An antibody Fv against a bacterial DUF4258 domain-containing protein

A tryptophan on a beta strand is the landmark of this site on a bacterial DUF4258 domain-containing protein. The starting antibody's light chain (LC) meets it and the end of a helix, while the heavy chain (HC) follows a strand of acidic and aliphatic residues. All structures and binding outcomes here are computed predictions, not measurements.

Target: MNCKEIAFSRHAVQRMFERGISRDAVVSTLSAGEVIDEYPTDQPYPSVLMLGWFDGQPLHLVAAKDAISDHCIVITVYIPKVDQWMEGFRKRNLP

Starting design: VH: EVQLLESGGGLVQPGGSLRLSCAASGFTFSDYAMSWVRQAPGKGLEWVSSILRSGVRTYYADSVKGRFTISRDNSKNTLYLQMNSLRAEDTAVYYCARASDSITASAAGMEVWGQGTTVTVSS VL: QAVLTQPASLSASPGASASLTCTLRSGINVGNYLIYWYQQKPGSPPQYLLRYQSDSDKQQGSGVPSRFSGSKDASANAGILLISGLQSEDEADYYCMIRHDNNNVFGGGTKLTVL

Predicted structure:
């Protein structure tokens, strides 16, 4: 995403702290990451699931963007686990 | 067999408008992000625009923002590009492209390509 | 500064290997980018060859021979397309591409000549 401003939800900040996920890893994923899923009905704005890589580690984040202001909101962040994601971390194992 | 078939190219004057279509078959169209990529005569590839599966999220190259509009009709398996305020530098072959797999919403991996449709902007 | 830089041309002999580079501009790190590679022959649309993030996250395009492979050179900040066992049919234009700030950015392309 190309973001004028980046805001972090309380949930995202808690996950970053708990998992040792840096702001740089999140910013890198917003810029260089791949959109792997889309949530077009999310409120207040449509959101996407992004996959990025930082220091060889995969990262997932859910982000929304206000298309008028170009402000981005990071809703949640986590390190995807192999028991829940297929190799490459783009598709869930569950139907 | 997966197929993408572009149409709607032609000769148009500067400032004019043109609408391109891309008919998709052989796959579940609504599962894939789609892109337009163009190539000016004797030049390299230039990404133009992408649209995600639902049609809600769209992306544009800076050179076309405000002039071009990408859209899709998942019920008709068709991708569109509305081109307004055309300029000579928009002269190119326009390719329709499908994402590399149905897993990702991203249009970055352009695995399946059409044969292209030619747009010529000249007075 | 262009986001991606490719040499305009490269020549190599049949049976040899060619190493095609795709250099990212300063300020962005090749390690964070999924690198896509495309081949285009005259008069034809591009063909997807492969994508490469790492040895554990890569994909070969359908029907693309295993002699095409991707890698990265971190010290050069570059993606690499290696073509081994060169054949005359490998003579083509080759493009790299990355996704950067919601833009799909192509390199300028390299014309590979097989002599």
């Amino acid at each position: 995403m190309n973001c004028k401003e980046i805001a972090f939800s309380r949930h995202a900040v808690q996950r970053m702290f708990e998992r040792g996920i840096s702001r740089d890893a999140v910013v890198s994923t917003l810029s260089a990451g791949e959109v792997i899923d889309e949530y077009p009905t999310d409120q207040p704005y449509p959101s996407v699931l992004m996959l990025g890589w930082f220091d060889g580690q995969p990262l997932h984040l859910v982000a929304a963007k206000d298309a008028i202001s170009d402000h981005c909101i990071v809703i949640t962040v986590y390190i995807p686990k192999v028991d829940q994601w297929m190799e490459g971390f783009r598709k869930r194992n569950l139907p | 067999e997966v197929q993408l078939l572009e149409s709607g190219g032609g000769l148009v004057q500067p400032g004019g408008s043109l609408r391109l279509s891309c008919a998709a078959s052989g796959f579940t169209f609504s599962d894939y992000a789609m892109s337009w990529v163009r190539q000016a005569p004797g030049k390299g590839l230039e990404w133009v625009s992408s649209i995600l599966r639902s049609g809600v999220r769209t992306y544009y190259a800076d050179s076309v923002k405000g002039r071009f509009t990408i859209s899709r009709d998942n019920s008709k398996n068709t991708l569109y590009l509305q081109m307004n305020s055309l300029r000579a530098e928009d002269t190119a072959v326009y390719y329709c492209a499908r994402a590399s797999d149905s897993i990702t919403a991203s249009a970055a991996g352009m695995e399946v390509w059409g044969q292209g449709t030619t747009v010529t902007v000249s007075s | 500064q262009a986001v991606l830089t490719q040499p305009a041309s490269l020549s190599a002999s049949p049976g040899a290997s060619a190493s095609l580079t795709c250099t990212l501009r300063s300020g962005i790190n090749v390690g964070n980018y999924l690198i896509y590679w495309y081949q285009q022959k005259p008069g034809s649309p591009p063909q997807y060859l492969l994508r490469y993030q790492s040895d554990s996250d890569k994909q070969q395009g359908s029907g693309v021979p295993s002699r095409f492979s991707g890698s990265k050179d971190a010290s050069a900040n570059a993606g690499i397309l290696l073509i081994s066992g060169l054949q005359s049919e490998d003579e083509a234009d080759y493009y790299c591409m990355i996704r950067h700030d919601n833009n799909n950015v192509f390199g300028g392309g390299t014309k590979l000549t097989v002599l």

Binder residues carry HC or LC, and unprefixed residues are the target's. Numbering is sequential along each chain.

The first mutant is LC D101N, in CDR-L3, and predicted affinity is higher. Asparagine keeps the aspartate's hydrogen bonds to S31 and adds a backbone-mediated bond, although LC N32 lets go of S28. Shedding a negative charge at the helix end may be what helps. This becomes the parent sequence, on which further swaps are made.

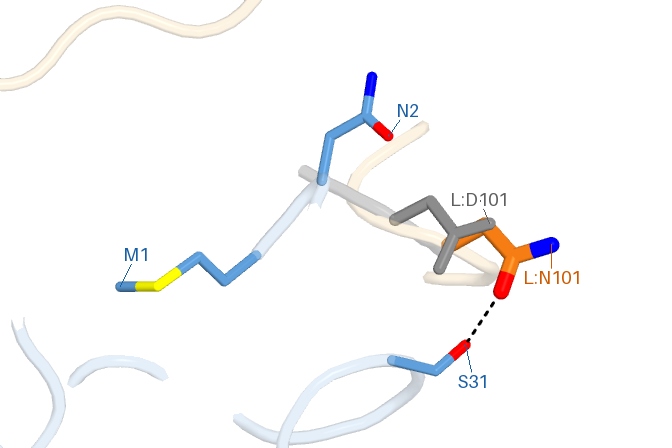
LC D101N beside M1, N2 and S31, with the old side chain gray, the new one orange and target residues blue. Dashes in these pictures mark polar contacts in a single prediction; the description keeps to bonds found in a majority of the models.

LC N32L, in CDR-L1, gives a predicted loss. Asparagine rests against F54, whereas leucine only grazes S28, A32 and W53, and LC N101 loses some bonding to S31. This position seems to suit a polar side chain.

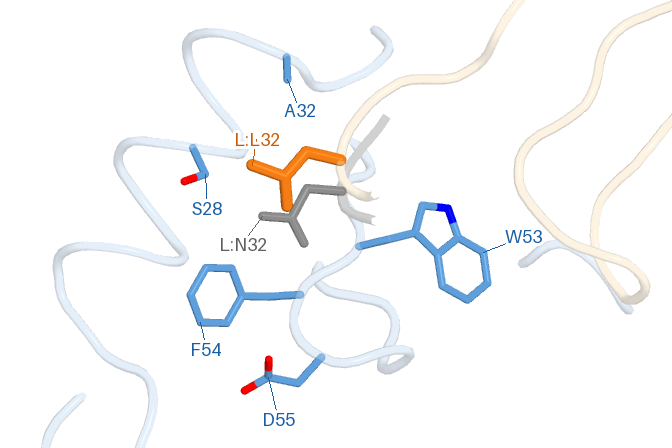
LC N32L near S28, A32, W53 and F54.

LC Y36F/R51H/D57R is expected to be a much weaker binder, with no reliably modelled complex. In the parent, LC Y36 brushes E34, LC R51 sits near the like-charged R90, and LC D57 lies against W53 while salt-bridging R90. Reversing that aspartate's charge is the obvious suspect, but the swaps are not separated.

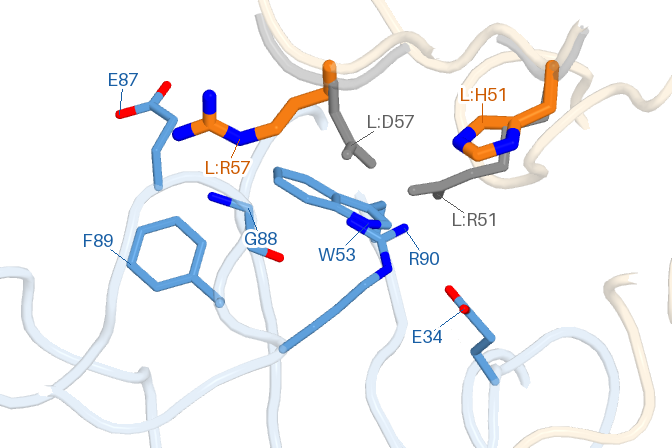
LC R51H/D57R laid onto the parent's pose, near E34, W53 and R90.

HC I103G, in CDR-H3, leaves predicted affinity about the same. Isoleucine's packing against K91 gives way to a faint touch on I36, suggesting that this side chain contributes little. The parent sequence stays.

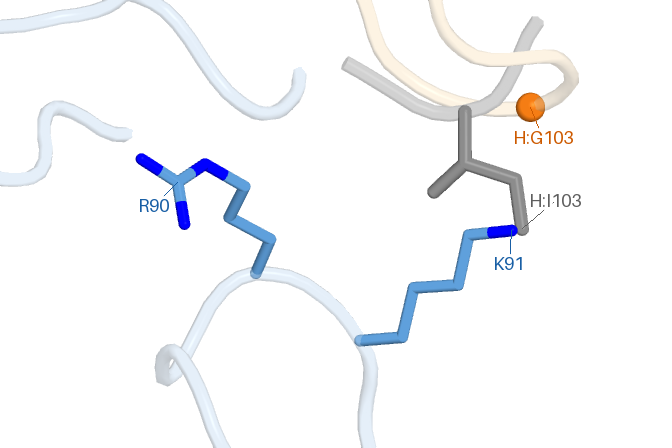
HC I103G beside R90 and K91.

With LC L34P, in CDR-L1, predicted affinity is far lower. Leucine leans on E34, and the mutant cannot be placed with confidence. Proline may constrain the loop unfavorably among these neighbors, though the contacts do not establish a cause.

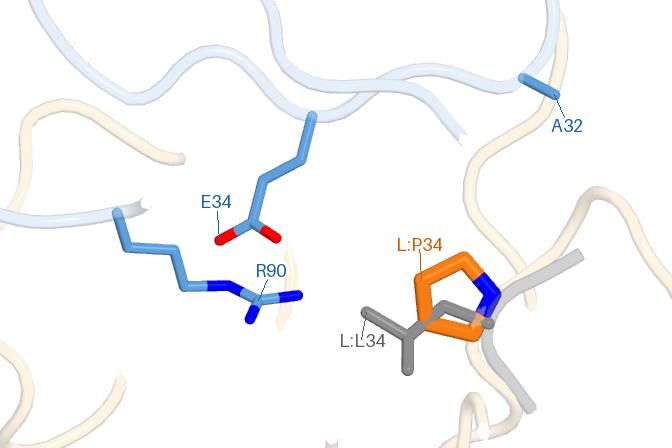
LC L34P near A32, E34 and R90.

HC R57F/LC H100L/LC N102S makes no clear difference to predicted binding. In CDR-H2, phenylalanine trades arginine's hydrogen bond to the P46 backbone for packing across E38, P46, S47 and V48. LC S102 keeps the hydrogen bonds to M1 and S31 but loses packing, and LC position 100 remains marginal. Gains and losses may cancel, and none of these swaps is kept.

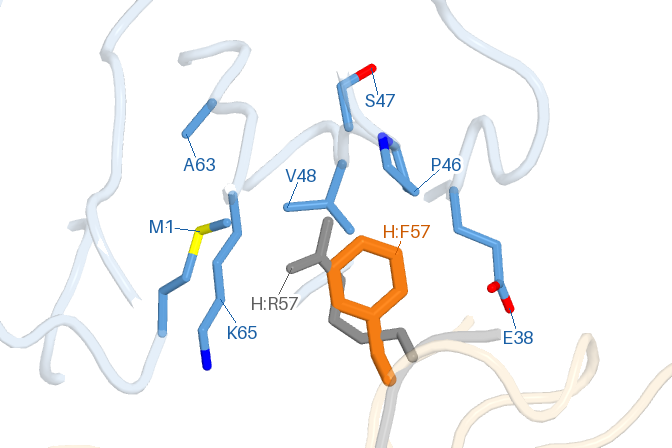
HC R57F near E38, P46, S47 and V48.

HC R53G, also in CDR-H2, brings a large predicted loss. Removing the arginine removes the salt bridge to D37, and no dependable pose remains. That charge pair probably anchors the loop, though glycine's flexibility could also hurt.

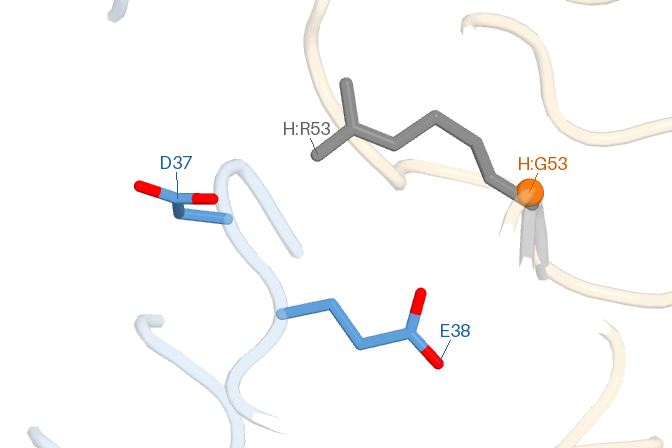
HC R53G beside D37 and E38.

For LC Q53M, in CDR-L2, predicted affinity is lower. Both side chains lie against W53, so the more hydrophobic one finds no new partner. LC N101 loses some bonding to S31, but that also happens with the neutral HC I103G, leaving this result unexplained.

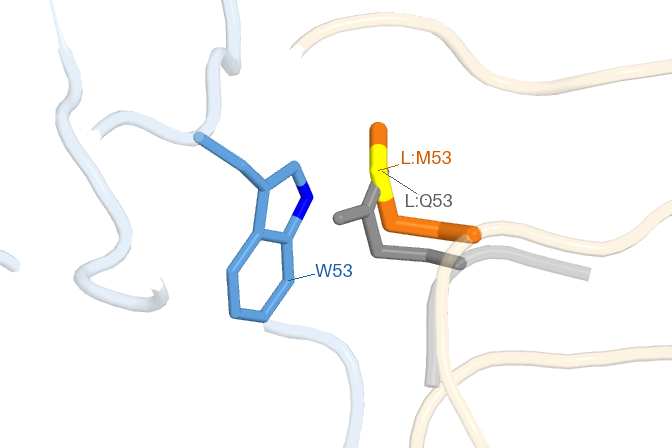
LC Q53M beside the target's W53.

HC L52K/A105I is expected to bind much more weakly, and its placement is uncertain. In the parent, HC L52 rests on E38 and HC A105 pairs backbone to backbone with V35. Lysine might seem a match for E38, but either a partly buried charge or isoleucine's bulk could spoil this close approach.

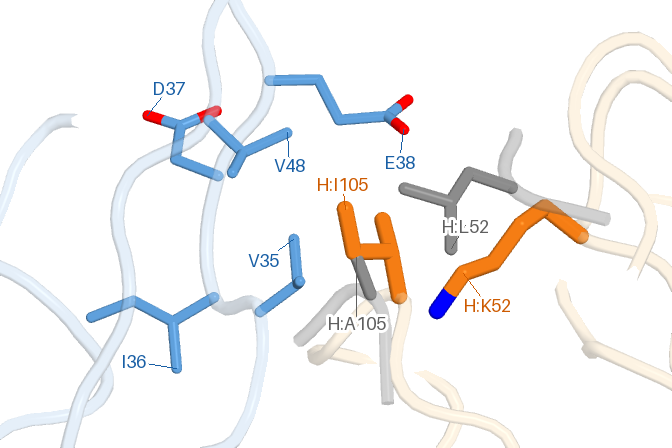
HC L52K/A105I along V35, I36, D37 and E38.

A large predicted loss follows HC S106Y/LC H100M. Tyrosine packs against V35 and I36, but the serine's backbone pairing with V35 disappears, as does the bond from LC N102 to M1. LC position 100 still only skims S31. Plausibly the ring pries CDR-H3 off the strand, although neither swap is tested alone.

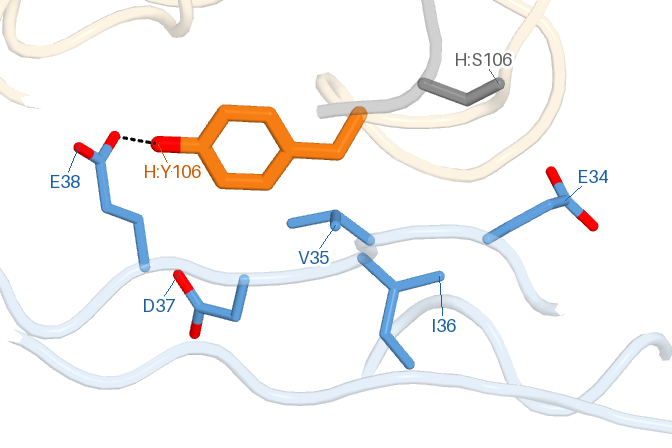
HC S106Y near E34, V35 and I36.

LC N101Q is neutral for predicted affinity and is not kept. Glutamine retains the backbone-mediated bonds to S31 but drops the side-chain bond. That bond therefore looks dispensable, consistent with a neutral amide being what matters here.

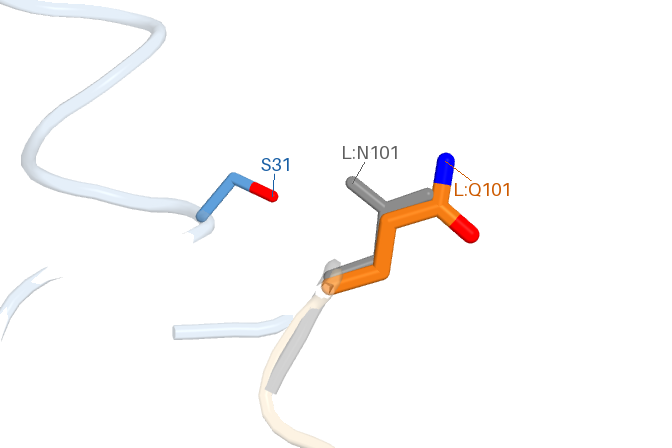
LC N101Q beside S31.

LC S56Y, in CDR-L2, is expected to be a weaker binder. Serine and tyrosine alike hardly reach E87, so the ring adds no packing. Contacts shift around S28, S31 and F54, but offer no clear explanation.

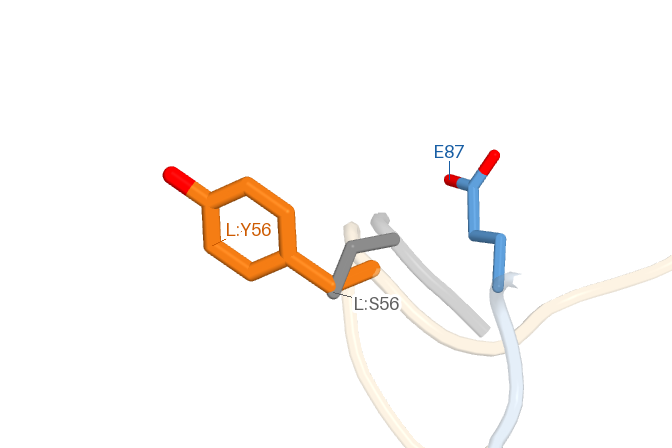
LC S56Y near E87.

HC R57F/HC I103T/LC R99F lowers predicted affinity. HC F57 packs as it did before, and HC T103 still meets K91. In CDR-L3, LC F99 forfeits arginine's hydrogen bond to the G33 backbone and makes only glancing contact. Since both HC positions have tolerated change, suspicion falls on the LC swap, without proof.

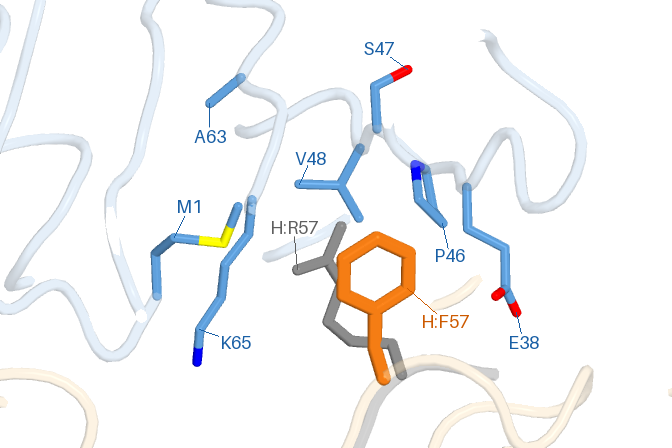
HC R57F with E38, P46, S47 and V48.

HC I103G/LC L34P/LC R99Q yields a predicted gain. LC P34 largely withdraws from E34, while LC Q99, giving up the bond to G33, packs against E34 together with LC Y36. HC G103 scarcely meets K91, but HC S102 gains a backbone hydrogen bond to it. Alone, the glycine is neutral and the proline very damaging, so the proline's effect depends on context, perhaps through this repacking around E34. All three swaps enter the parent sequence.

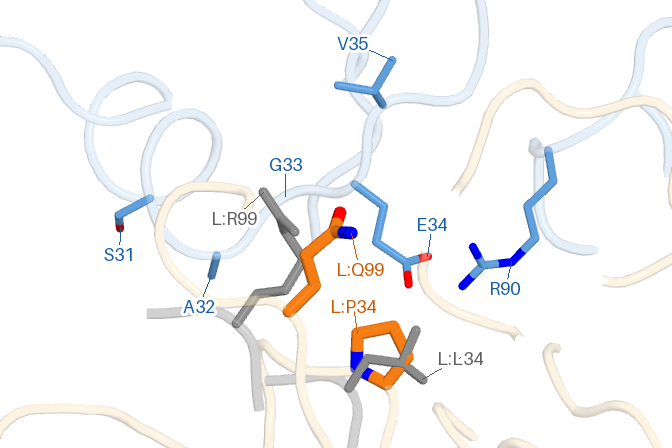
LC L34P/R99Q around G33, E34 and R90.

With HC R57Y/T104V, predicted affinity is higher. Arginine reaches P46 and V48, whereas tyrosine spreads over E38, P40, P46, S47 and V48 and hydrogen-bonds to the backbones of Y39 and S47, which phenylalanine's ring cannot do. Valine, shaped like threonine but nonpolar, keeps K91 and adds I36, and HC R53 gains a salt bridge to E38. Either swap may be responsible, and both are carried forward.

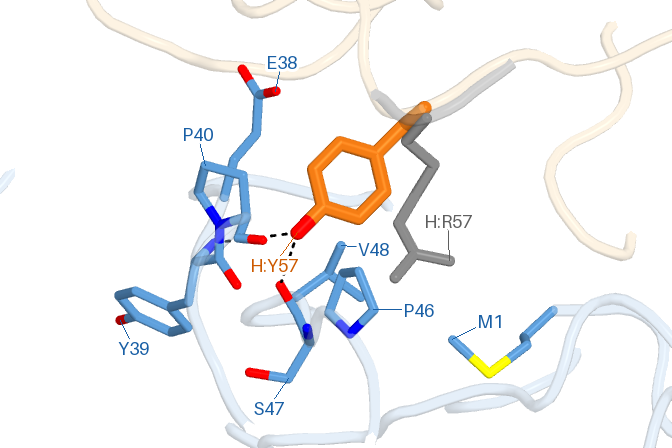
HC R57Y among E38, Y39, P40, P46, S47 and V48.

HC A99G/LC S54P/LC N102Q leaves predicted binding essentially level. HC position 99 makes no lasting contact either way, LC P54 newly meets W53, and LC Q102 adds a bond to the G33 backbone while holding M1. The extra contacts bring no evident benefit, so the parent sequence stands.

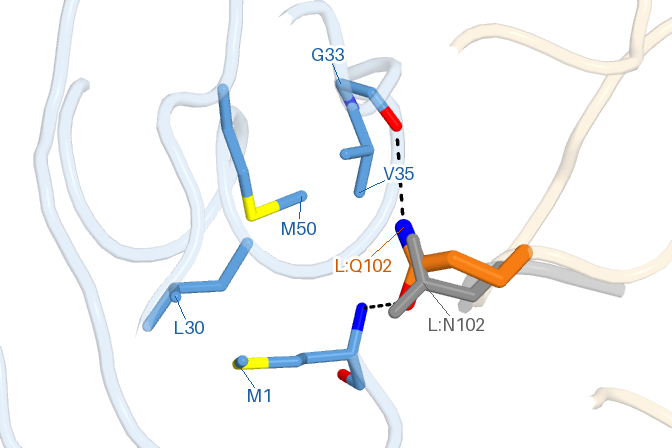
LC N102Q near M1, L30 and G33.

Predicted affinity is little changed by HC V56I, in CDR-H2. Valine touches P40 and P46, and isoleucine just P40. Either branched side chain apparently serves against this proline surface, and valine stays.

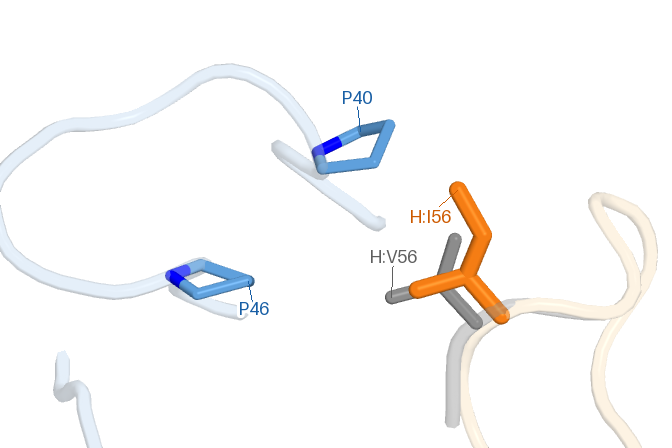
HC V56I beside P40 and P46.

LC R51Y/S56H/D57E produces a predicted loss. Tyrosine removes the framework's positive charge near R90, and histidine remains peripheral by E87. Glutamate preserves the W53 contact and R90 salt bridge but loses G88, while HC Y57 slips from S47 and HC V104 from K91. A looser fit may outweigh any relief of repulsion, with no single swap clearly to blame.

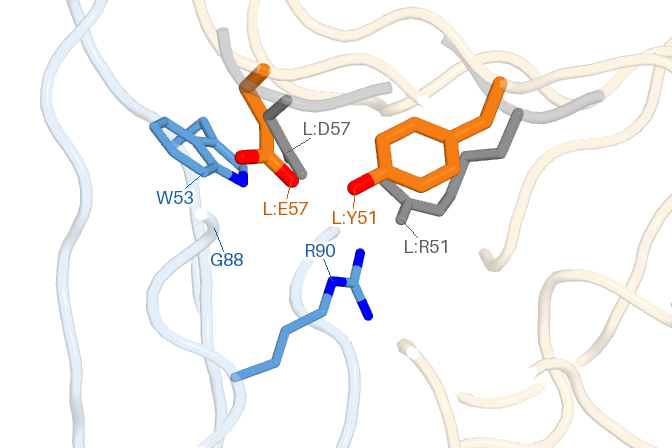
LC R51Y/D57E near W53, G88 and R90.

The best design carries HC R57Y/I103G/T104V and LC L34P/R99Q/D101N. It is expected to be a much stronger binder than the starting design, and its interface is modelled with confidence.

Final design: VH: EVQLLESGGGLVQPGGSLRLSCAASGFTFSDYAMSWVRQAPGKGLEWVSSILRSGVYTYYADSVKGRFTISRDNSKNTLYLQMNSLRAEDTAVYYCARASDSGVASAAGMEVWGQGTTVTVSS VL: QAVLTQPASLSASPGASASLTCTLRSGINVGNYPIYWYQQKPGSPPQYLLRYQSDSDKQQGSGVPSRFSGSKDASANAGILLISGLQSEDEADYYCMIQHNNNNVFGGGTKLTVL

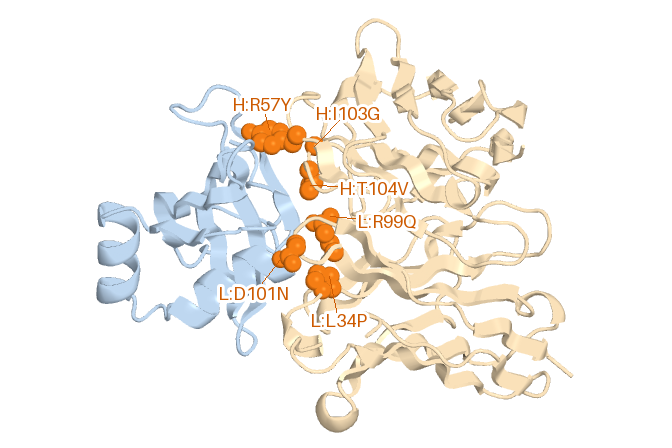
The final complex, with the target pale blue, the binder pale orange and side chains that differ from the start as orange spheres.

The predictions favor a binder that lies close along the strand from E34 to E38. That means arginine at HC 53 for D37 and E38 and, judging from combined swaps, small residues at HC 105 and HC 106 that allow backbone pairing with V35. They favor tyrosine at HC 57, offering a ring and a hydroxyl to the patch around P46, together with a compact hydrophobe at HC 104 against I36.

On the light chain, the predictions prefer a neutral amide at LC 101 beside S31, and amides over hydrophobes at LC 32 and LC 53. Aspartate at LC 57, facing W53 and R90, appears worth keeping. Proline at LC 34 is favored only in company with LC Q99 and HC G103. They argue against removing or reversing the salt-bridging charges, crowding the strand, and adding bulk at the rim where it finds nothing to pack against.